Q: The target is the plasmid stabilization system protein ParE from Mucilaginibacter: MIYEVIFRLKAEKDLEDIQDYYNKTLPILTDKFFLEFFGTMKFVEREPQLFQIRYQSIRIAPLYQFPYGIHYKEAKNKIIVYRVLHTKRYFK

The starting nanobody, numbered sequentially, is: EVQLVESGGGLVQAGGSLRLSCAASGFTFTPILMYWYRQAPGKEREWVAAIALYGTTIYADSVKGRFTISRDNSKNTVYLQMNSLKPEDTAVYYCNVFAQVKRRGFREYWGQGTQVTVSS

This is the structural model for those sequences.
């Protein structure tokens, strides 16, 4: 099934903040973060139910090389990304 | 209006080369990642290569050493140089991005595809 990926406003701001953080630290890390982030999103698009529901119907797809998780929900033919949070800011 | 337009496909003999282009327009911010995918008849679409904003590249194992992805951020264009082509590279090649458009947010966009045919 082909899913449409939609980012909530807060998730977009999370990504902008992450981009700004790594751009100021070392731009190559920005590349690496987003390569893994969008690679993980492509995997979620193919298998949206692989990751367990953690709270409220929200699933978390963790990144391996970066301490972040993708907080998302699957609804019909859509993947809705709610947040992209650092693991220390994880709360349910 | 967001547009991704692939070009440069065609018919080529095995061992030959082609250079694909994907011109992207209508985005508010330069896409962080640009991808090439391909789909052979009767097969699932598969990832080929990706390039990130600051030049980091990654490739599928099947094309490493033969294909080179590059981008020109001033033109929002991504290229795929395909060398040592094999009949199994025959596919429709697609450009793909996640990109941000002001007031629409992040969305995934696909081009229409360009046919590459490699004869033996």
């Amino acid at each position: 099934m082909i899913y449409e990926v939609i980012f909530r406003l807060k998730a977009e701001k999370d990504l902008e903040d992450i981009q700004d953080y790594y751009n100021k630290t070392l731009p190559i890390l920005t590349d690496k973060f987003f390569l893994e982030f969008f690679g993980t999103m492509k995997f979620v698009e193919r298998e949206p139910q692989l990751f367990q529901i953690r709270y409220q119907s929200i699933r978390i797809a963790p990144l391996y090389q970066f301490p972040y998780g993708i907080h998302y929900k699957e609804a019909k033919n859509k993947i809705i990304v709610y947040r992209v949070l650092h693991t220390k800011r994880y709360f349910k | 209006e967001v547009q991704l337009v692939e070009s440069g496909g065609g018919l080529v003999q095995a061992g030959g080369s082609l250079r694909l282009s994907c011109a992207a327009s209508g985005f508010t911010f330069t896409p962080i990642l640009m991808y090439w995918y391909r789909q052979a008849p009767g097969k699932e679409r598969e990832w080929v290569a990706a390039i990130a904003l600051y030049g980091t590249t990654i490739y599928a194992d099947s094309v490493k050493g033969r294909f080179t992805i590059s981008r020109d951020n001033s033109k929002n264009t991504v290229y795929l140089q395909m060398n040592s082509l094999k009949p199994e590279d025959t596919a429709v090649y697609y450009c793909n991005v996640f990109a941000q458009v002001k007031r629409r947010g992040f969305r995934e966009y696909w081009g229409q595809g360009t046919q590459v045919t490699v004869s033996s």

A: All structures and binding effects here are predictions and may be mistaken.

Q: What does R104E/F106Y do to the nanobody?

A: It is predicted to be neutral. In CDR3, Y106 keeps the phenylalanine's packing against target F7, E12, L15 and F38, suggesting room for a hydroxyl. E104 only grazes the target.

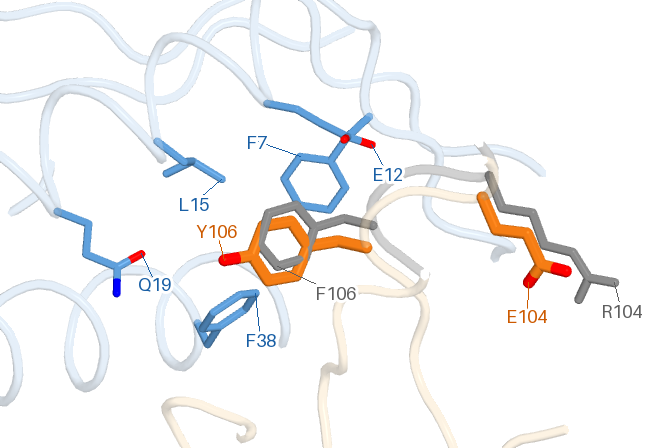
R104E/F106Y near target F7, E12, L15 and F38, with old side chains gray, new ones orange and the target blue. In every panel, a dashed line is a polar contact in that particular model; the discussion ignores those that don't recur across predictions.

Q: And L33M/T56D?

A: Predicted binding is weaker. M33 in CDR1 keeps leucine's hydrophobic contacts. D56 in CDR2 gains a salt bridge to target K32 but loses threonine's side-chain hydrogen bond to target D31, and placing two carboxylates together may be costly.

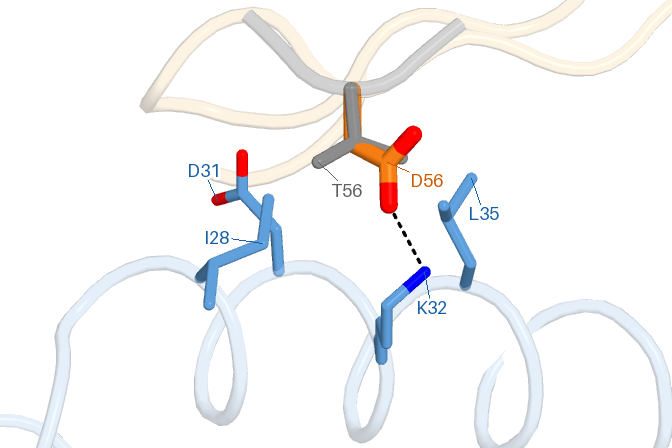
T56D beside target I28, D31, K32 and L35.

Q: How does Y54N/T56Y fare?

A: It ranks worse. N54 finds new hydrogen bonds but gives up tyrosine's bond to target N23 and its packing on N23, P27 and T30. Y56 covers more surface, yet loses the side-chain bond to target D31.

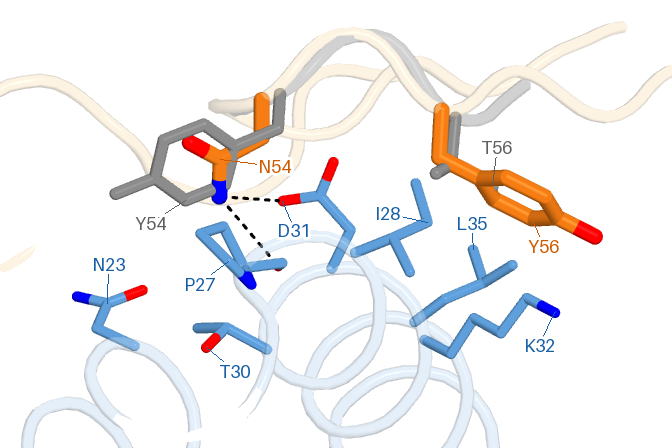
Y54N/T56Y with target N23, P27, D31 and K32.

Q: What about Y35M/A52N?

A: It is predicted to be strongly deleterious, with no reliable binding pose. Originally, Y35 rests against target K42, and A52 against target D31 and L35. Crowding at 52 is one possible cause.

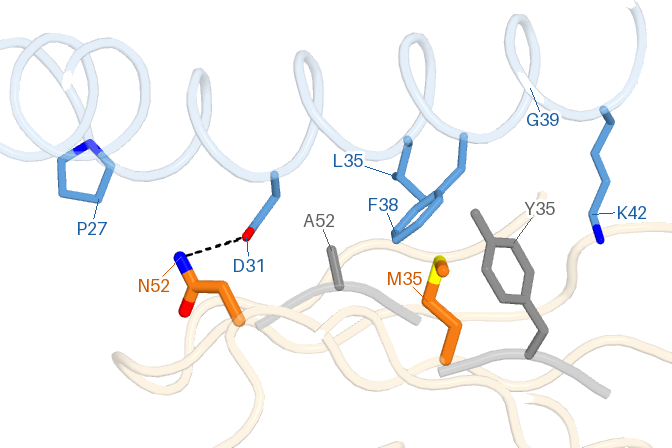
Y35M/A52N near target D31, L35 and K42.

Q: And Y35D/A52H, at the same positions?

A: This underperforms in silico, and the nanobody docks differently. D35 pairs with target R46 and H52 lies against target F43, so the new contacts belong to another, less favored arrangement.

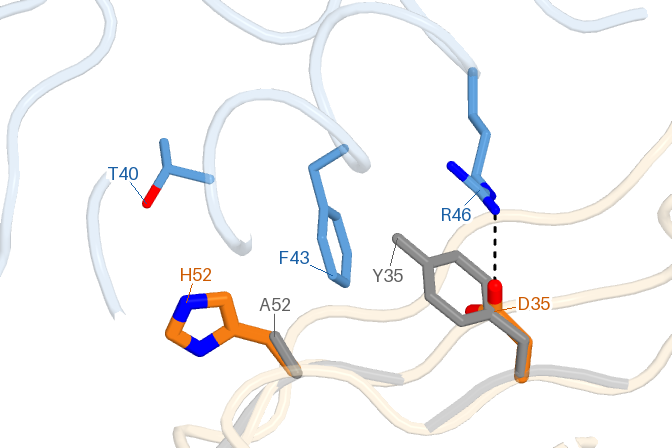
Y35D/A52H near target F43 and R46, with the old binder overlaid on the new pose.

Q: What happens with Y35W/F106A?

A: The modelled interaction gets weaker. W35 adds contact with target F38, but A106 loses packing on target E12, L15 and F38. Removing the ring probably leaves that largely hydrophobic patch underfilled.

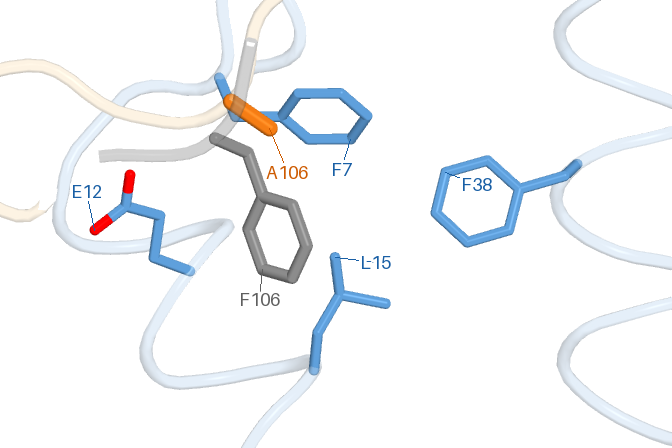
F106A with target F7, E12, L15 and F38.

Q: How about I32M/A52Y?

A: It ranks far worse, and no dependable pose emerges. I32 in CDR1 had rested on target F34. Tyrosine may be too bulky for alanine's place, though either mutation could be responsible.

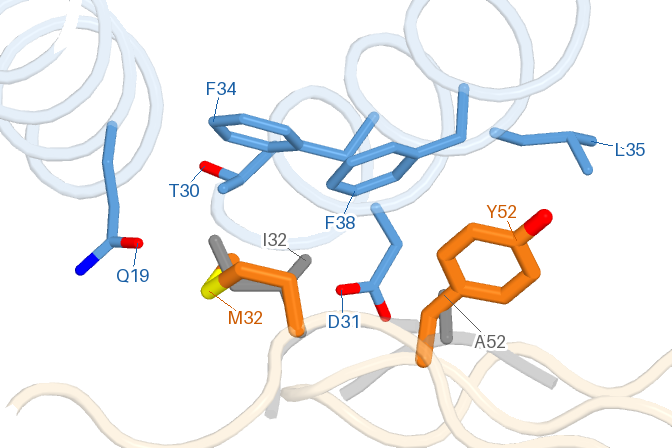
I32M/A52Y near target D31, F34 and L35.

Q: What does Y54F/T56D give?

A: Predicted binding weakens. F54 still lies against target P27, T30 and D31 but has no hydroxyl for N23. D56 again trades a hydrogen bond with target D31 for a salt bridge with K32.

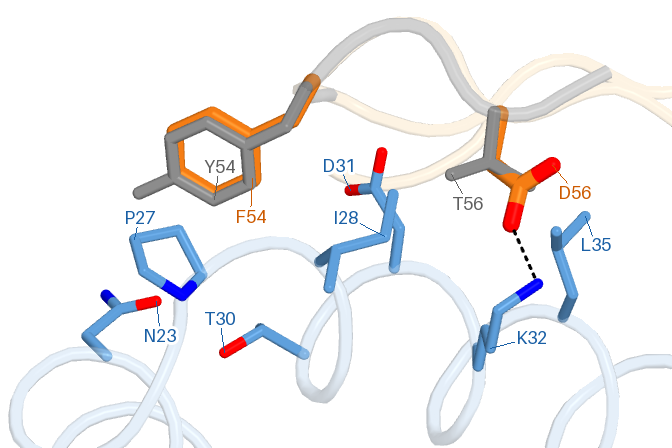
Y54F/T56D with target N23, P27, D31 and K32.

Q: And T28K/A52G?

A: The ranking is essentially unchanged, so the parent sequence stays. Position 28 in CDR1 makes no lasting contact either way. G52 loses alanine's packing and only brushes target D31, suggesting that the methyl group is dispensable.

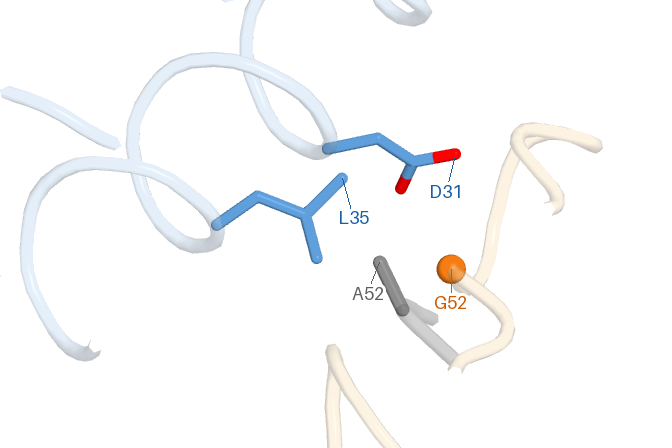
A52G beside target D31 and L35.

Q: What about Y54D/F98I?

A: It underperforms badly in silico, without a trustworthy pose. F98 in CDR3 had packed against target V5, F7, F38 and K42. Both mutations remove an interface ring, and D54 would also bring negative charge near target D31.

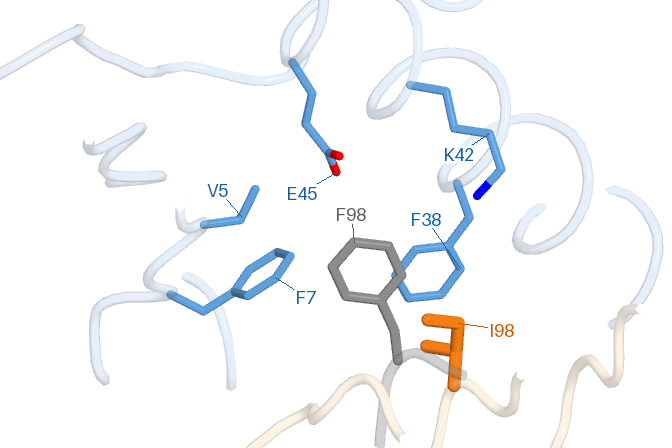
F98I near target V5, F7, F38 and K42.

Q: How does Y54N/R104S do?

A: It is predicted to be deleterious. Neither residue at 104 holds a steady contact, which points toward N54. It again loses tyrosine's packing, and neighboring L53 loses its backbone hydrogen bond to target D31.

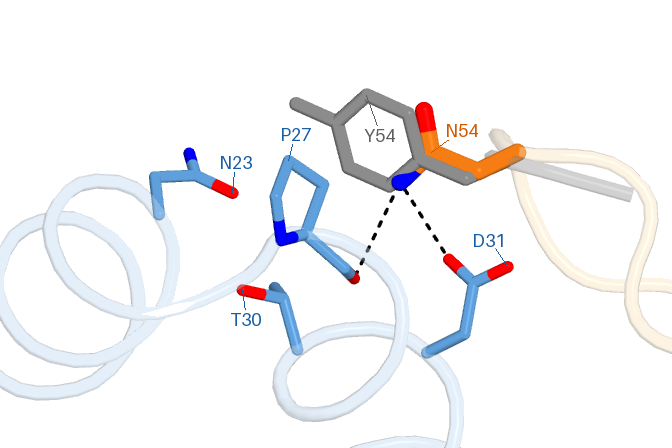
Y54N with target N23, P27, T30 and D31.

Q: And Q100H/F106N?

A: This ranks worse. In CDR3, H100 loses glutamine's hydrogen bond to target E16. The small, polar N106 keeps none of phenylalanine's contacts, consistent with a site that prefers a ring.

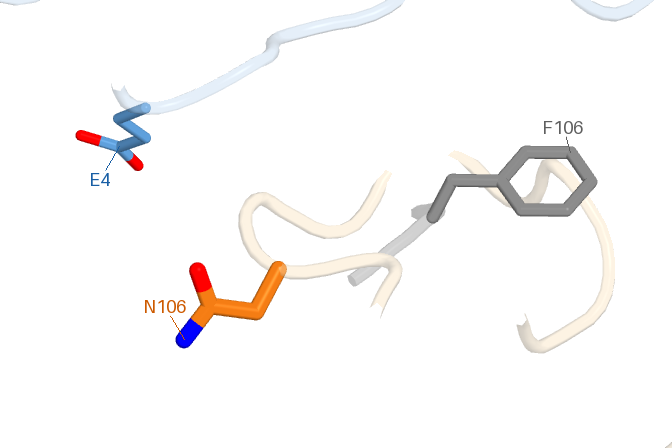
F106N and target E4, with the old binder overlaid on the new pose.

Q: What does A52G/I58V do?

A: It outperforms in silico and becomes the parent sequence. Both CDR2 side chains shrink and draw back from target L35. Nanobody I32 and Y54 gain packing on target T30 and I28, while Y37 and N96 lose contact with target K42. The loops may settle more comfortably, but the contacts don't clearly explain the gain, and A52G was neutral alongside T28K.

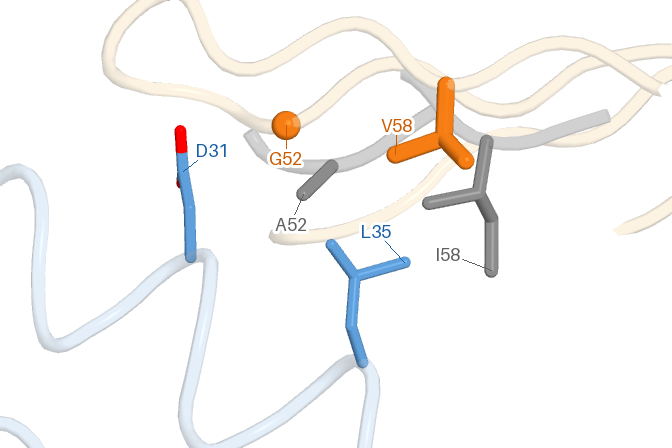
A52G/I58V beside target D31 and L35.

Q: What about T30P/Q100R on that parent sequence?

A: Predicted binding is stronger, and both mutations are kept. R100 replaces a hydrogen bond to target E16 with a salt bridge and packing, a natural match for an acidic surface. Nanobody F98 also gains target F34 and F37. P30 makes no steady contact but might stiffen CDR1, so the credit cannot be assigned.

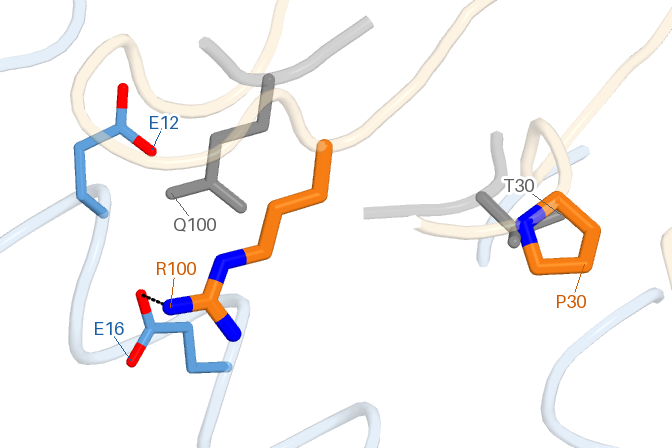
T30P/Q100R, shown with target E12 and E16.

Q: And F29L/R104V?

A: It is predicted to be beneficial and becomes the parent sequence. Position 29 in CDR1 stays off the target, and 104 only grazes target E12 before and after. These contacts don't account for the improvement.

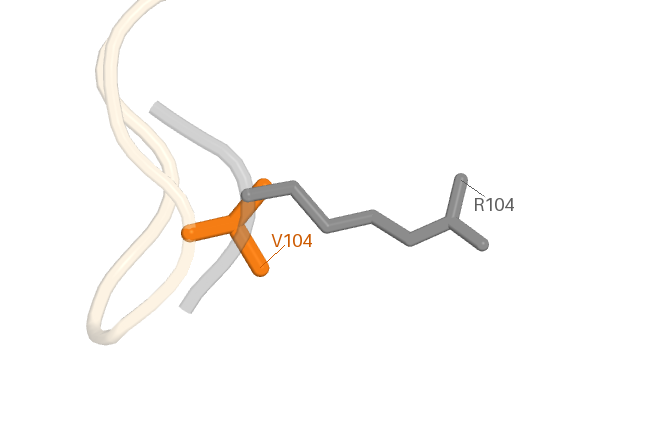
R104V, with no target residue close enough to draw.

Q: How does T56S/F106R fare?

A: The modelled interaction gets much weaker. S56 keeps the hydrogen bonds to target D31 but loses packing on L35. R106 forms a salt bridge with target E12, yet abandons L15, E16 and F34, where the parent's F106 sits. Charge seems a poor substitute for that packing.

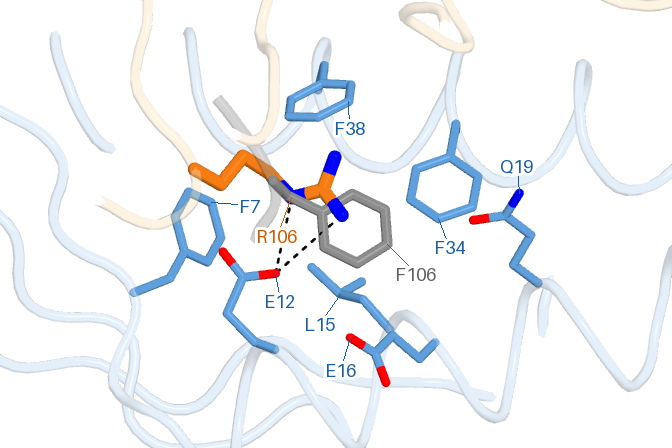
F106R among target E12, L15, E16 and F34.

Q: What happens with Y54F/R100Y?

A: It ranks far worse. F54 keeps its packing but loses the hydrogen bond to target N23. In the parent sequence, R100 forms salt bridges with target E16 and D20 and a hydrogen bond with Q19, and uncharged Y100 retains none of these.

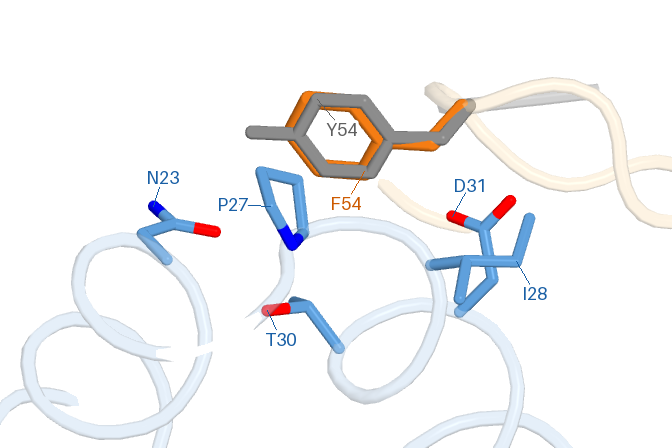
Y54F with target N23, P27, T30 and D31.

Q: And I32T/G52K?

A: It is predicted to be highly deleterious, with no credible pose. T32 offers less hydrophobic surface for target F34. Lysine might seem suited to target D31, but every enlargement at 52 has come with a worse ranking, suggesting too little room.

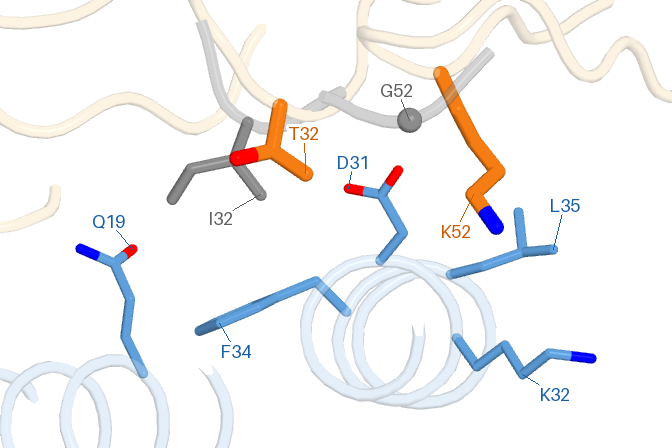
I32T/G52K near target D31, F34 and L35.

Q: What about I32Q/R100N?

A: Predicted binding is much weaker. Q32 still touches target F34 and adds hydrogen bonds to Q19 and D31. N100 bonds to target E16 but cannot form arginine's salt bridges, and that lost charge pairing may outweigh the additions.

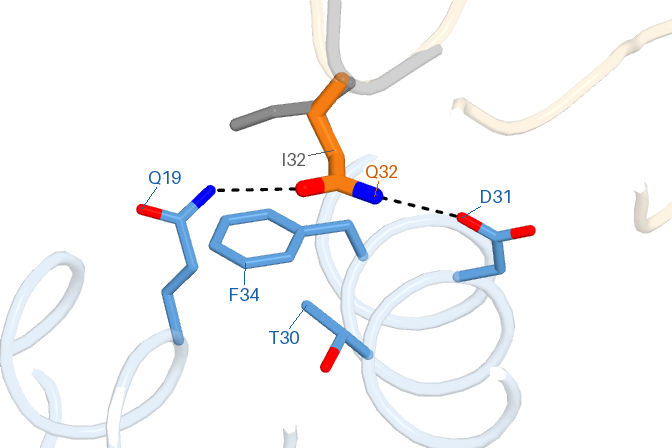
I32Q with target Q19, D31 and F34.

Q: Which design is best overall?

A: The one carrying F29L/T30P/A52G/I58V/Q100R/R104V, which ranks far better than the start and has a confidently predicted interface: EVQLVESGGGLVQAGGSLRLSCAASGFTLPPILMYWYRQAPGKEREWVAAIGLYGTTVYADSVKGRFTISRDNSKNTVYLQMNSLKPEDTAVYYCNVFARVKRVGFREYWGQGTQVTVSS

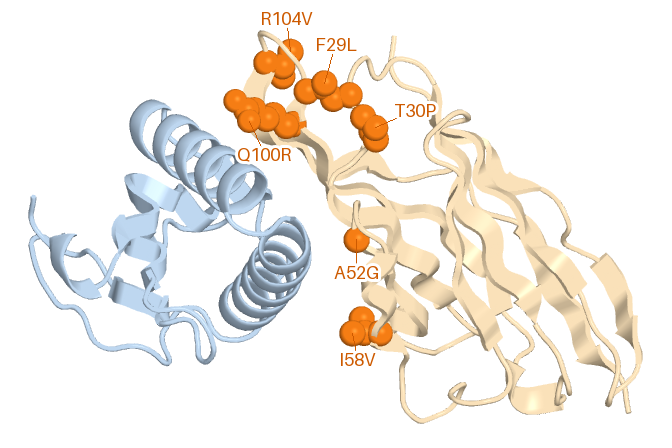
The final complex, with the target pale blue, the nanobody pale orange and changed side chains as orange spheres.

Q: What does this target want from a binder?

A: The predictions favor a hydrophobic center with polar partners around it. Nanobody I32, L33, Y35 and F98 cover the target's F34, L35, F37 and F38 between them. Position 106 suits an aromatic ring, with tyrosine tolerated in the starting design.

CDR2 grips target D31 through backbone hydrogen bonds. It does best with glycine or alanine at 52, tyrosine at 54 to reach target N23, and threonine at 56 to both bond and pack. Arginine at 100 complements target E16 and D20, while nanobody R107, E108 and E44 pair with target E12, K42 and R46, respectively.

The predictions argue against enlarging 52, removing the rings at 54, 98 or 106, losing the charge at 100, or trading established packing for new polar contacts. Because mutations came in pairs, each single-position preference remains an inference.